# Mutating a minibinder against a bacterial thioesterase domain

The target was a thioesterase domain-containing protein from a Deltaproteobacteria bacterium.

Target sequence: MGIPHTPPARFEVEEDGAVVLPMDHPLAHDGVYLSCALVELAAQLAGRALGSSTVARAGVLVEVRELRLAARAVAGGTRLLPELVIERAAPPLPRVFVRLPGVLEARLTLKVAG

The site comprised an exposed strand edge, a neighbouring helix and nearby loops. The starting design, a 71-residue minibinder, paired its first strand with that edge and laid its first helix against the target's helix.

Starting sequence: MSFLDLIYQLEKIAESFGTSYLRFRILKDADIPLEGLDKAKKKQTIQLSENTTVEVEKTDDGYDIIIKIKN

In silico complex, binder last:
Amino acid sequence: MGIPHTPPARFEVEEDGAVVLPMDHPLAHDGVYLSCALVELAAQLAGRALGSSTVARAGVLVEVRELRLAARAVAGGTRLLPELVIERAAPPLPRVFVRLPGVLEARLTLKVAG
Amino acid sequence: MSFLDLIYQLEKIAESFGTSYLRFRILKDADIPLEGLDKAKKKQTIQLSENTTVEVEKTDDGYDIIIKIKN
């Protein structure tokens, strides 16, 4: 029996790159996100940065390095201005540094097709 | 919040990406809960469910946490 899986719920990204955390996202509990759960947001942002000609999620997250949490939790409704640096764009294993101020920072390795 | 709570959240992340294998390398100075972790062991395995196994390895600068999901 295969384990069913659902595509991750997308975070909405504003034109200036900001993200407002929804109150009832599947990763929230009583309107609060554990900071480590927002690695999902970091990965979606990294995928967007790498997938310039494709749908926003360009790859599968393979590794999270140097994860540092600035706080244990963050409230829904919080507006974040993420910071991204593409450290390696080349397939098959691009690497992106993501900082979510007040939440976390990490280096993400993604696996991208083509 | 306990170490096991952290692990459940990391497992949820792995599931959301459809990944059967995901490694987290967490630094000692990260704000992570360690309550419930056997700090004397260099390596340990936690069976979260029938389908999910977590390996934790203590390293010089933190922890490696590998989430394995049976497909």
């Amino acid at each position: 029996m295969g384990i069913p899986h659902t595509p991750p719920a997308r975070f909405e990204v504003e034109e200036d790159g900001a993200v407002v955390l929804p109150m009832d996202h599947p990763l929230a509990h009583d309107g609060v996100y554990l900071s480590c759960a927002l690695v999902e947001l970091a990965a979606q942002l990294a995928g967007r940065a790498l997938g310039s000609s494709t749908v926003a999620r360009a790859g599968v997250l393979v590794e999270v390095r140097e994860l540092r949490l600035a706080a244990r939790a963050v409230a829904g409704g919080t507006r974040l201005l993420p910071e991204l640096v593409i450290e390696r764009a080349a397939p098959p294993l691009p690497r992106v540094f993501v900082r979510l101020p007040g939440v976390l920072e990490a280096r993400l390795t993604l696996k991208v097709a083509g | 919040m306990s170490f096991l709570d952290l692990i459940y959240q990391l497992e949820k992340i792995a599931e959301s990406f459809g990944t059967s294998y995901l490694r987290f390398r967490i630094l000692k100075d990260a704000d992570i809960p360690l309550e419930g972790l056997d700090k004397a062991k260099k390596k340990q395995t936690i069976q979260l469910s029938e389908n999910t196994t977590v390996e934790v390895e203590k390293t010089d600068d933190g922890y490696d946490i590998i989430i394995k999901i049976k497909n």

All structures and binding outcomes here were computed, and none was measured. Each step mutated the reference, meaning the best binder up to that point.

## Step 1: serine in place of Ala30

Serine at this loop position left the design a much stronger predicted binder, and it became the reference. Alanine had only grazed the target's Leu67, Arg68 and Leu69. Serine hydrogen-bonded to the backbone of Leu67 and Leu69 and rested against Arg68 and Leu69, so its small hydroxyl probably anchored the loop where strand pairing ended.

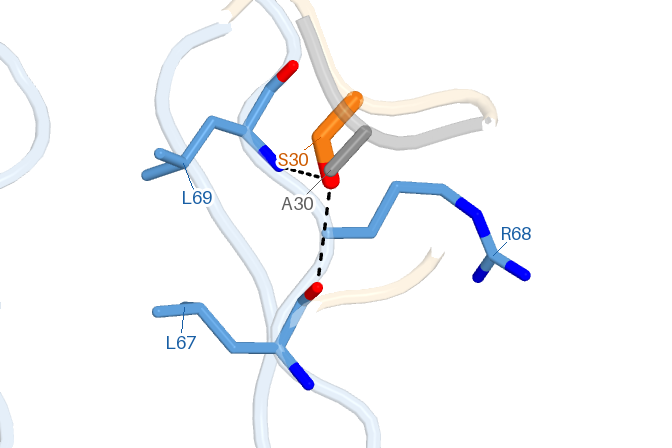
Serine in place of Ala30 beside target Leu67, Arg68 and Leu69, with the old side chain gray, the new one orange and target residues blue. Here and below, any dashes link polar atoms that lie close in one sampled model; the text counts only contacts that most of the models share.

## Step 2: serine in place of Arg25

With Ser25, the model outperformed the reference and replaced it. Arginine on this binder strand had pressed against the target's Arg65, bringing two positive charges together. Serine kept the backbone hydrogen bonds to target Val64, Glu66 and Leu67 while presumably relieving that repulsion.

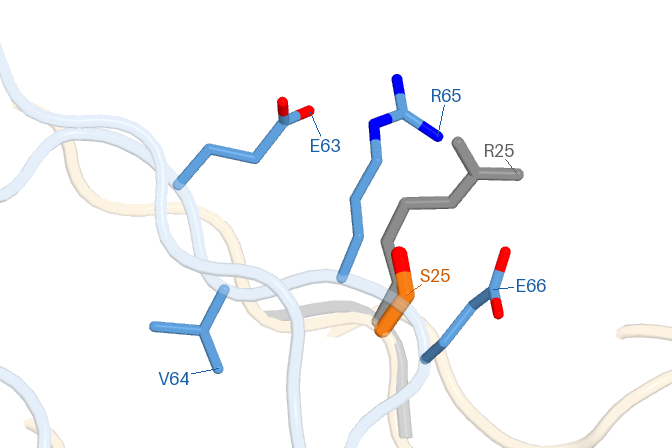
Serine in place of Arg25, near target Val64, Arg65 and Glu66.

## Step 3: leucine in place of Phe24, tyrosine in place of Ser25

In this variant, predicted binding was far weaker than in the reference. Phe24 had touched the target's Val64, and Ser25 had paired with its strand. The mutant could not be placed reliably on the target, leaving no trustworthy contacts to explain the loss.

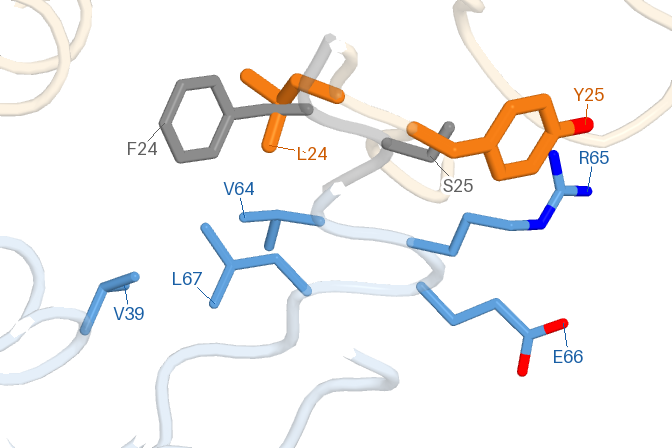
Leucine in place of Phe24 and tyrosine in place of Ser25, with target Val64 to Leu67.

## Step 4: phenylalanine in place of Leu27

Put simply, Phe27 made the binder stick less tightly in the prediction. Leucine, at the end of the binder's strand, had lain against target Glu66, Leu67 and Arg68. Phenylalanine kept the backbone hydrogen bond to Leu67 but no longer packed against it, suggesting that a rigid ring fitted less well.

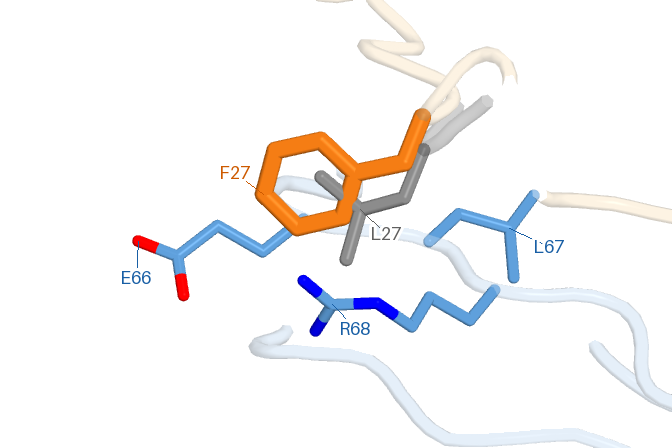
Phenylalanine in place of Leu27, beside target Glu66, Leu67 and Arg68.

## Step 5: leucine in place of Ile13

Leu13 left the design a weaker predicted binder. Isoleucine on the binder's helix had touched target Val39, while leucine also reached Glu40 and Leu61. The broader contact did not account for the decline.

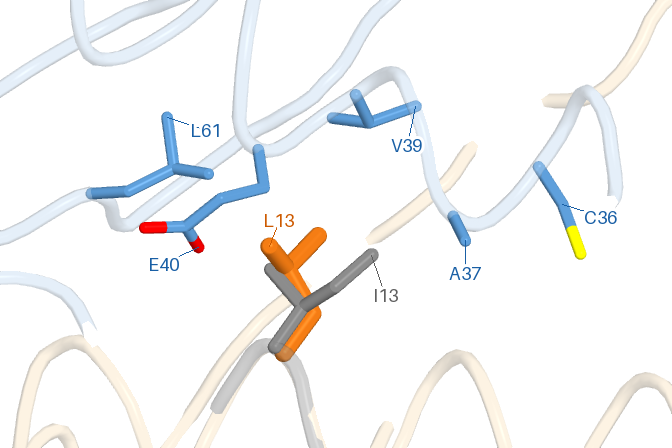
Leucine in place of Ile13, near target Val39, Glu40 and Leu61.

## Step 6: glycine in place of Leu22, alanine in place of Leu27

Against this pair, the reference remained by far the better predicted binder. Leu22 had covered target Leu61, Val62 and Glu63, whereas glycine made no lasting contact. Ala27 kept its backbone bond but packed only against target Arg68. Shrinking both leucines probably stripped hydrophobic support from both ends of the strand.

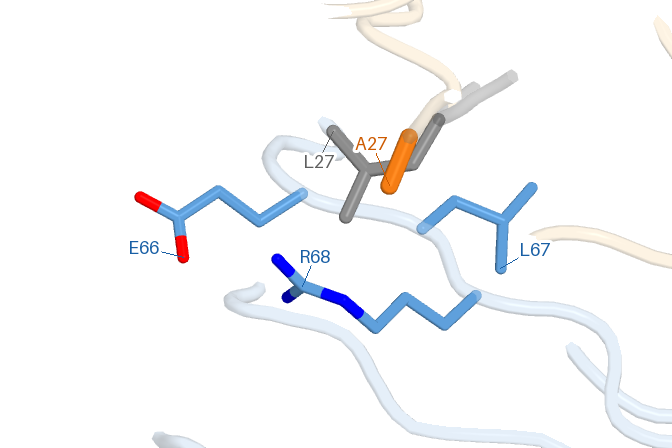
Alanine in place of Leu27, beside target Glu66, Leu67 and Arg68.

## Step 7: leucine in place of Ile26, arginine in place of Asp31

In this variant, computed binding was much weaker. Leu26 added target Leu69 to isoleucine's contact with Leu67. In the binder's loop, Arg31 lost aspartate's salt bridge and hydrogen bonds to target Arg72 and lay against Ala70 and Ala71. Reversing the charge near an arginine was a plausible cause, though it was not tested alone.

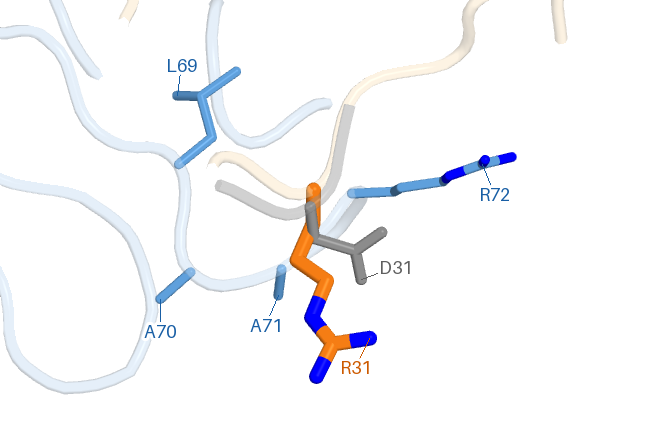
Arginine in place of Asp31, with target Leu69 to Arg72.

## Step 8: lysine in place of Arg23, arginine in place of Ser25

Together, these mutations made the modelled binder stick less tightly. Lys23 preserved the backbone bonds to target Val62 and Val64. Arg25 put a positive charge back beside target Arg65, and the decline agreed with the repulsion inferred in step 2.

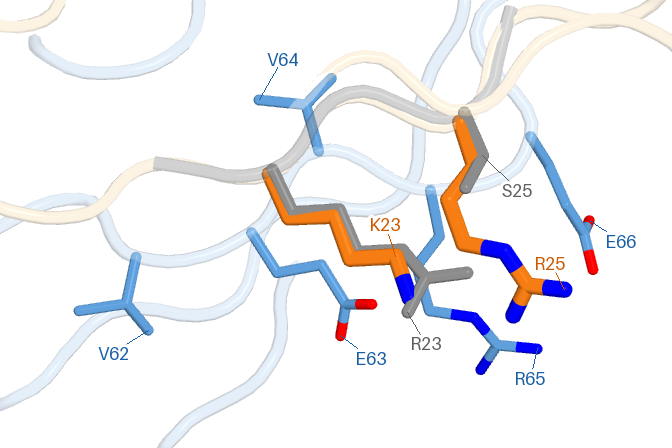
Lysine in place of Arg23 and arginine in place of Ser25, along target Val62 to Glu66.

## Step 9: tyrosine in place of Phe24, isoleucine in place of Leu27

The pair left the design a far weaker predicted binder. Tyr24 still touched target Val64, but Ile27 stopped packing against target Leu67, and the binder's loop lost contacts with target Arg68 and Arg72. Either the added hydroxyl or the altered branching could have disturbed the fit.

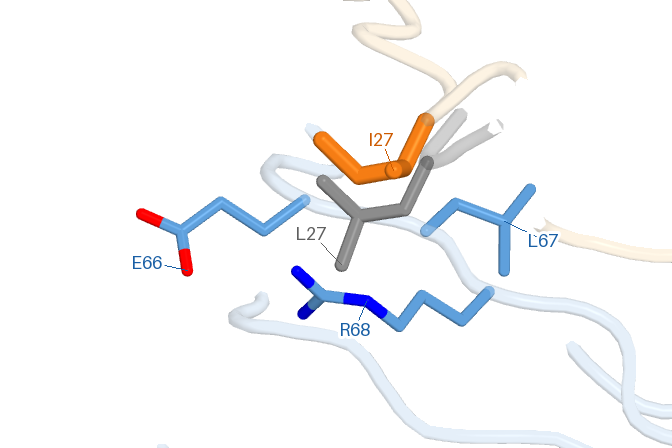
Isoleucine in place of Leu27, beside target Glu66, Leu67 and Arg68.

## Step 10: isoleucine in place of Ser16, histidine in place of Phe17

With both helix mutations, the design was predicted to outperform the reference, and both were carried forward. Ile16 traded serine's hydrogen bond to target Glu40 for packing against Glu40 and Pro8. Phe17 had lain against target Glu40, Ala43 and Leu61; histidine still touched Leu61 and hydrogen-bonded to its backbone and to Glu40. A polar ring plausibly suited this partly polar patch, although the two mutations' effects could not be separated.

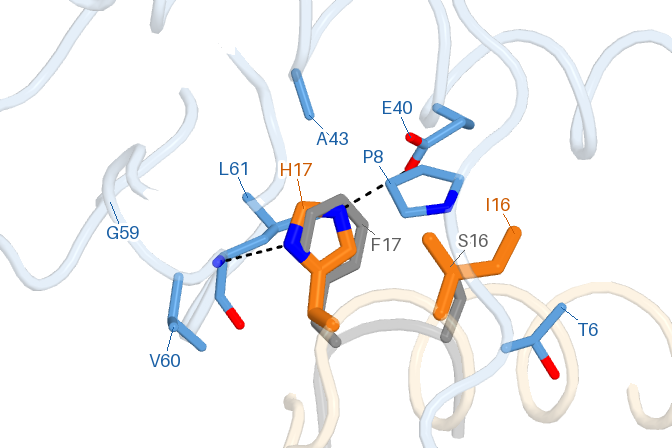
Isoleucine in place of Ser16 and histidine in place of Phe17, near target Pro8, Glu40 and Leu61.

## Step 11: asparagine in place of Asp31, aspartate in place of Leu34

In this variant, predicted binding was stronger, making it the new reference. Asn31 kept the backbone bond to target Leu69 and hydrogen-bonded to Arg72, where aspartate had formed a salt bridge. Binder position 34 had no persistent target contact before or after. The contacts left the gain unexplained, but suggested that the salt bridge was dispensable.

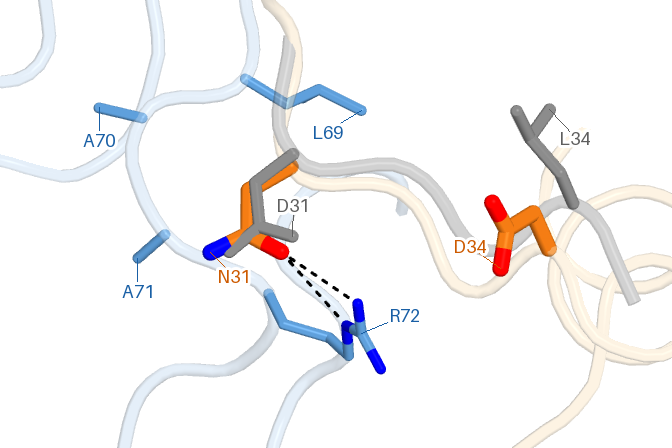
Asparagine in place of Asp31 and aspartate in place of binder Leu34, with target Leu69 to Arg72.

## Step 12: lysine in place of Ile16, aspartate in place of Leu27

These mutations loosened the binder's predicted hold. Lys16 lost isoleucine's contact with target Glu40 and only brushed the target's Pro8 and Leu27. The binder's Asp27 formed a salt bridge with target Arg68 but stopped packing against Glu66 and Leu67. The new charge pair apparently could not offset the lost packing.

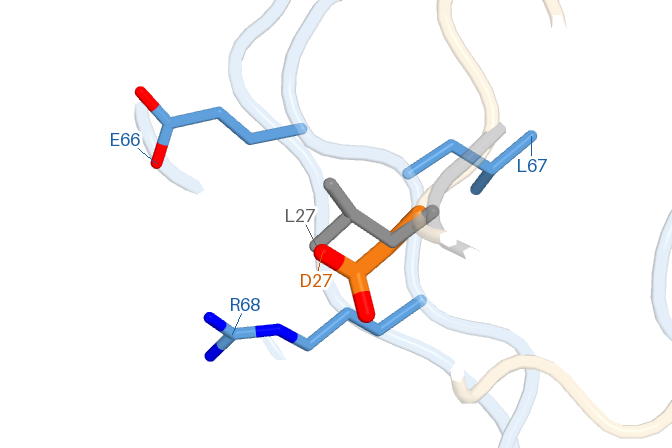
Aspartate in place of binder Leu27, beside target Glu66, Leu67 and Arg68.

## Step 13: methionine in place of Leu27

Met27 left the design about as good a predicted binder, and the reference kept leucine. Methionine reproduced leucine's packing against target Glu66, Leu67 and Arg68, along with the backbone bond. Its flexible hydrophobic chain seemed able to fill the same space.

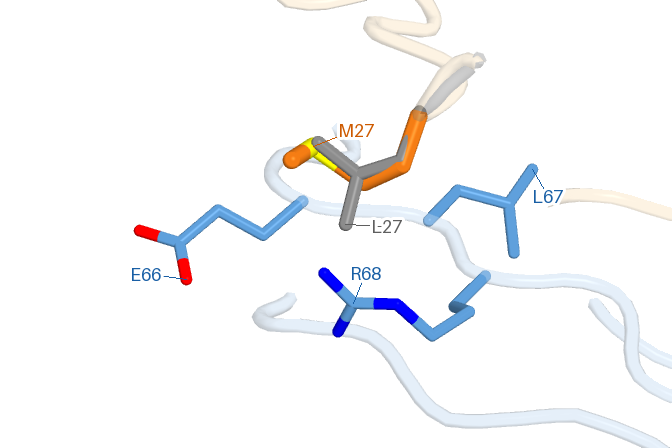
Methionine in place of Leu27, beside target Glu66, Leu67 and Arg68.

## Step 14: alanine in place of Ile16, tyrosine in place of Pro33

The reference was predicted to bind far better than this double mutant. Ala16 touched target Pro8 but lost Glu40, while Tyr33 gave up proline's contact with target Arg72. The binder's helix also lost contacts with the target's Pro26, Leu27 and Cys36, so either mutation might have contributed.

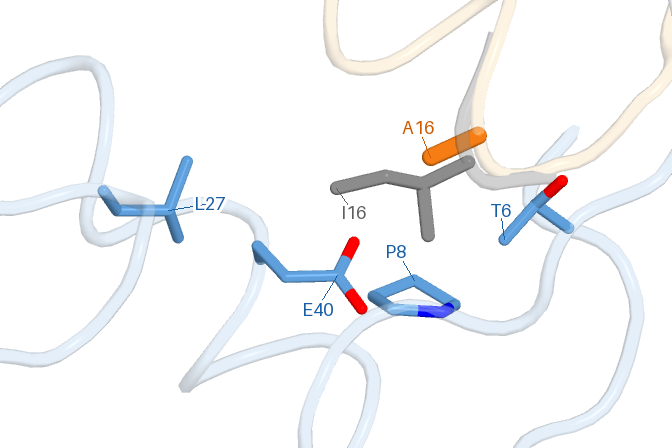
Alanine in place of Ile16, near target Pro8, Leu27 and Glu40.

## Step 15: lysine in place of Ile26, phenylalanine in place of Leu27

In this variant, computed binding was weaker, and the binder shifted on the target. Lys26 abandoned isoleucine's contact with target Leu67 and lay beside Arg65, probably an unfavorable meeting of like charges. Phe27 touched target Leu67 but lost Glu66, Arg68 and its backbone bond.

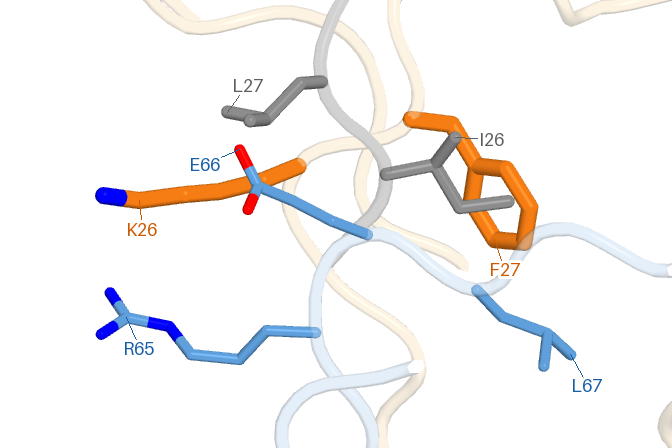
Lysine in place of Ile26 and phenylalanine in place of Leu27 near target Arg65 to Leu67, with the old binder laid onto the new pose.

## Step 16: methionine in place of His17, leucine in place of Ser25

This pair made the modelled binder stick much less tightly. Met17 still touched target Leu61 but could not supply histidine's hydrogen bonds to that residue's backbone and to Glu40. Leu25 kept the strand pairing and pressed against target Arg65. Lost polar bonds, added bulk or both may have been responsible.

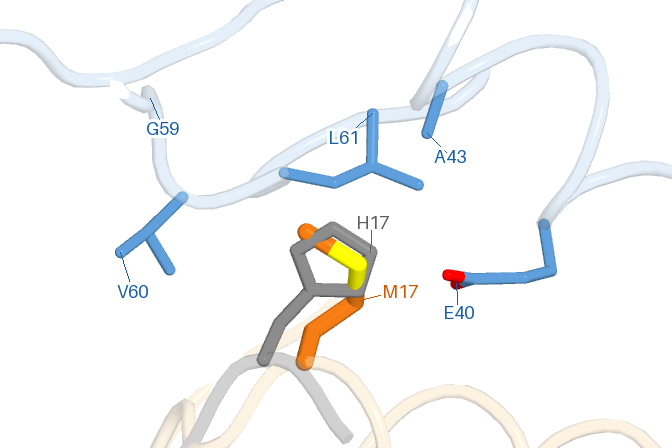
Methionine in place of His17, near target Glu40 and Leu61.

## Step 17: glutamate in place of Leu10, valine in place of Ile13

These helix mutations left the design a much weaker predicted binder. Glu10 exchanged leucine's contact with target Cys36 for one with Val39, placing a charge against a hydrophobic side chain. Val13 scarcely reached the target, where isoleucine had packed against Ala37 and Val39. Both plausibly weakened the nonpolar contact between the helices.

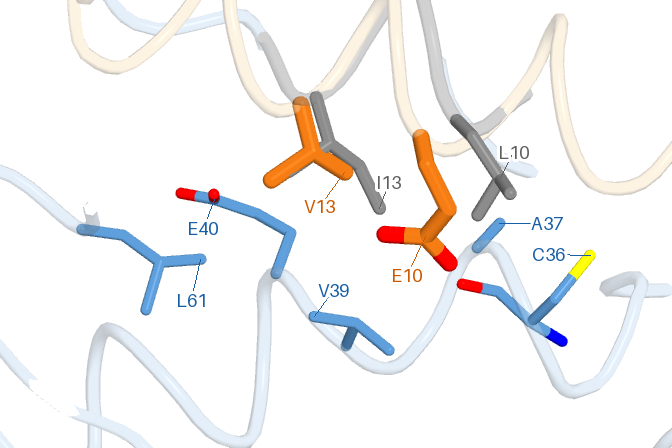
Glutamate in place of Leu10 and valine in place of Ile13, near target Cys36, Ala37 and Val39.

## Step 18: tyrosine in place of Pro33

Against Tyr33 alone, the reference remained much the better predicted binder. Tyrosine only skimmed target Arg72, on which proline had rested, and the binder's Asn31 and Ile32 lost their hydrogen bonds to it. Proline's rigidity probably held this loop in shape, and its removal could have sufficed for the decline in step 14.

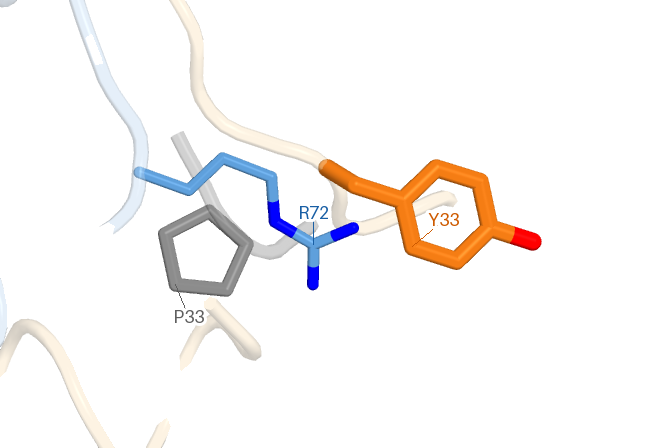
Tyrosine in place of Pro33, beside target Arg72.

## The resulting design

The best design came from step 11 and carried Ile16, His17, Ser25, Ser30, Asn31 and Asp34. Its interface was modelled with confidence, and it was predicted to bind far better than the starting design.

Final sequence: MSFLDLIYQLEKIAEIHGTSYLRFSILKDSNIPDEGLDKAKKKQTIQLSENTTVEVEKTDDGYDIIIKIKN

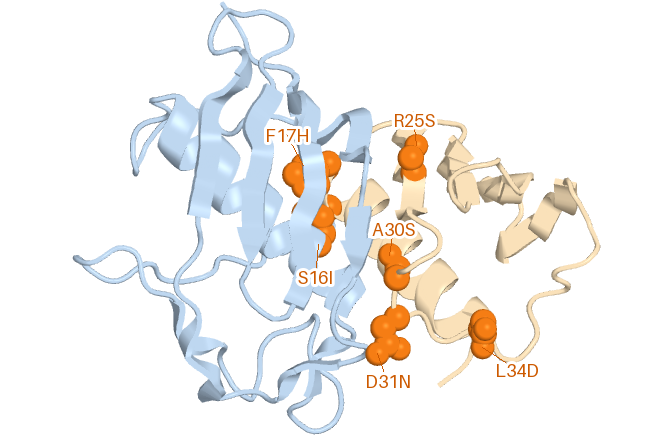
The whole final complex, with the target pale blue, the binder pale orange and side chains that differ from the start as orange spheres.

## What the predictions favored

The predictions favored a binder strand paired with target Val64 to Leu67, supported by hydrophobic Leu22, Phe24 and Ile26, although these were changed only alongside other residues. Binder position 25, beside target Arg65, did best with a small, neutral serine. Position 27 suited leucine or methionine, which each touched target Glu66, Leu67 and Arg68 together.

In the binder's loop, Ser30's hydrogen bonds to the target backbone accompanied the largest single gain. Target Arg72 was best met by a hydrogen-bonding residue at binder position 31 and proline at 33. On the binder's helix, the models preferred Leu10 and Ile13 against target Cys36, Ala37 and Val39, with Ile16 and His17 together at target Glu40.

The changes to avoid were positive charge near target Arg65 or Arg72, bulk at binder position 25, phenylalanine at 27, tyrosine at 33, and shrinking or charging the hydrophobic anchors. Neither extra contacts nor a new salt bridge guaranteed better predicted binding.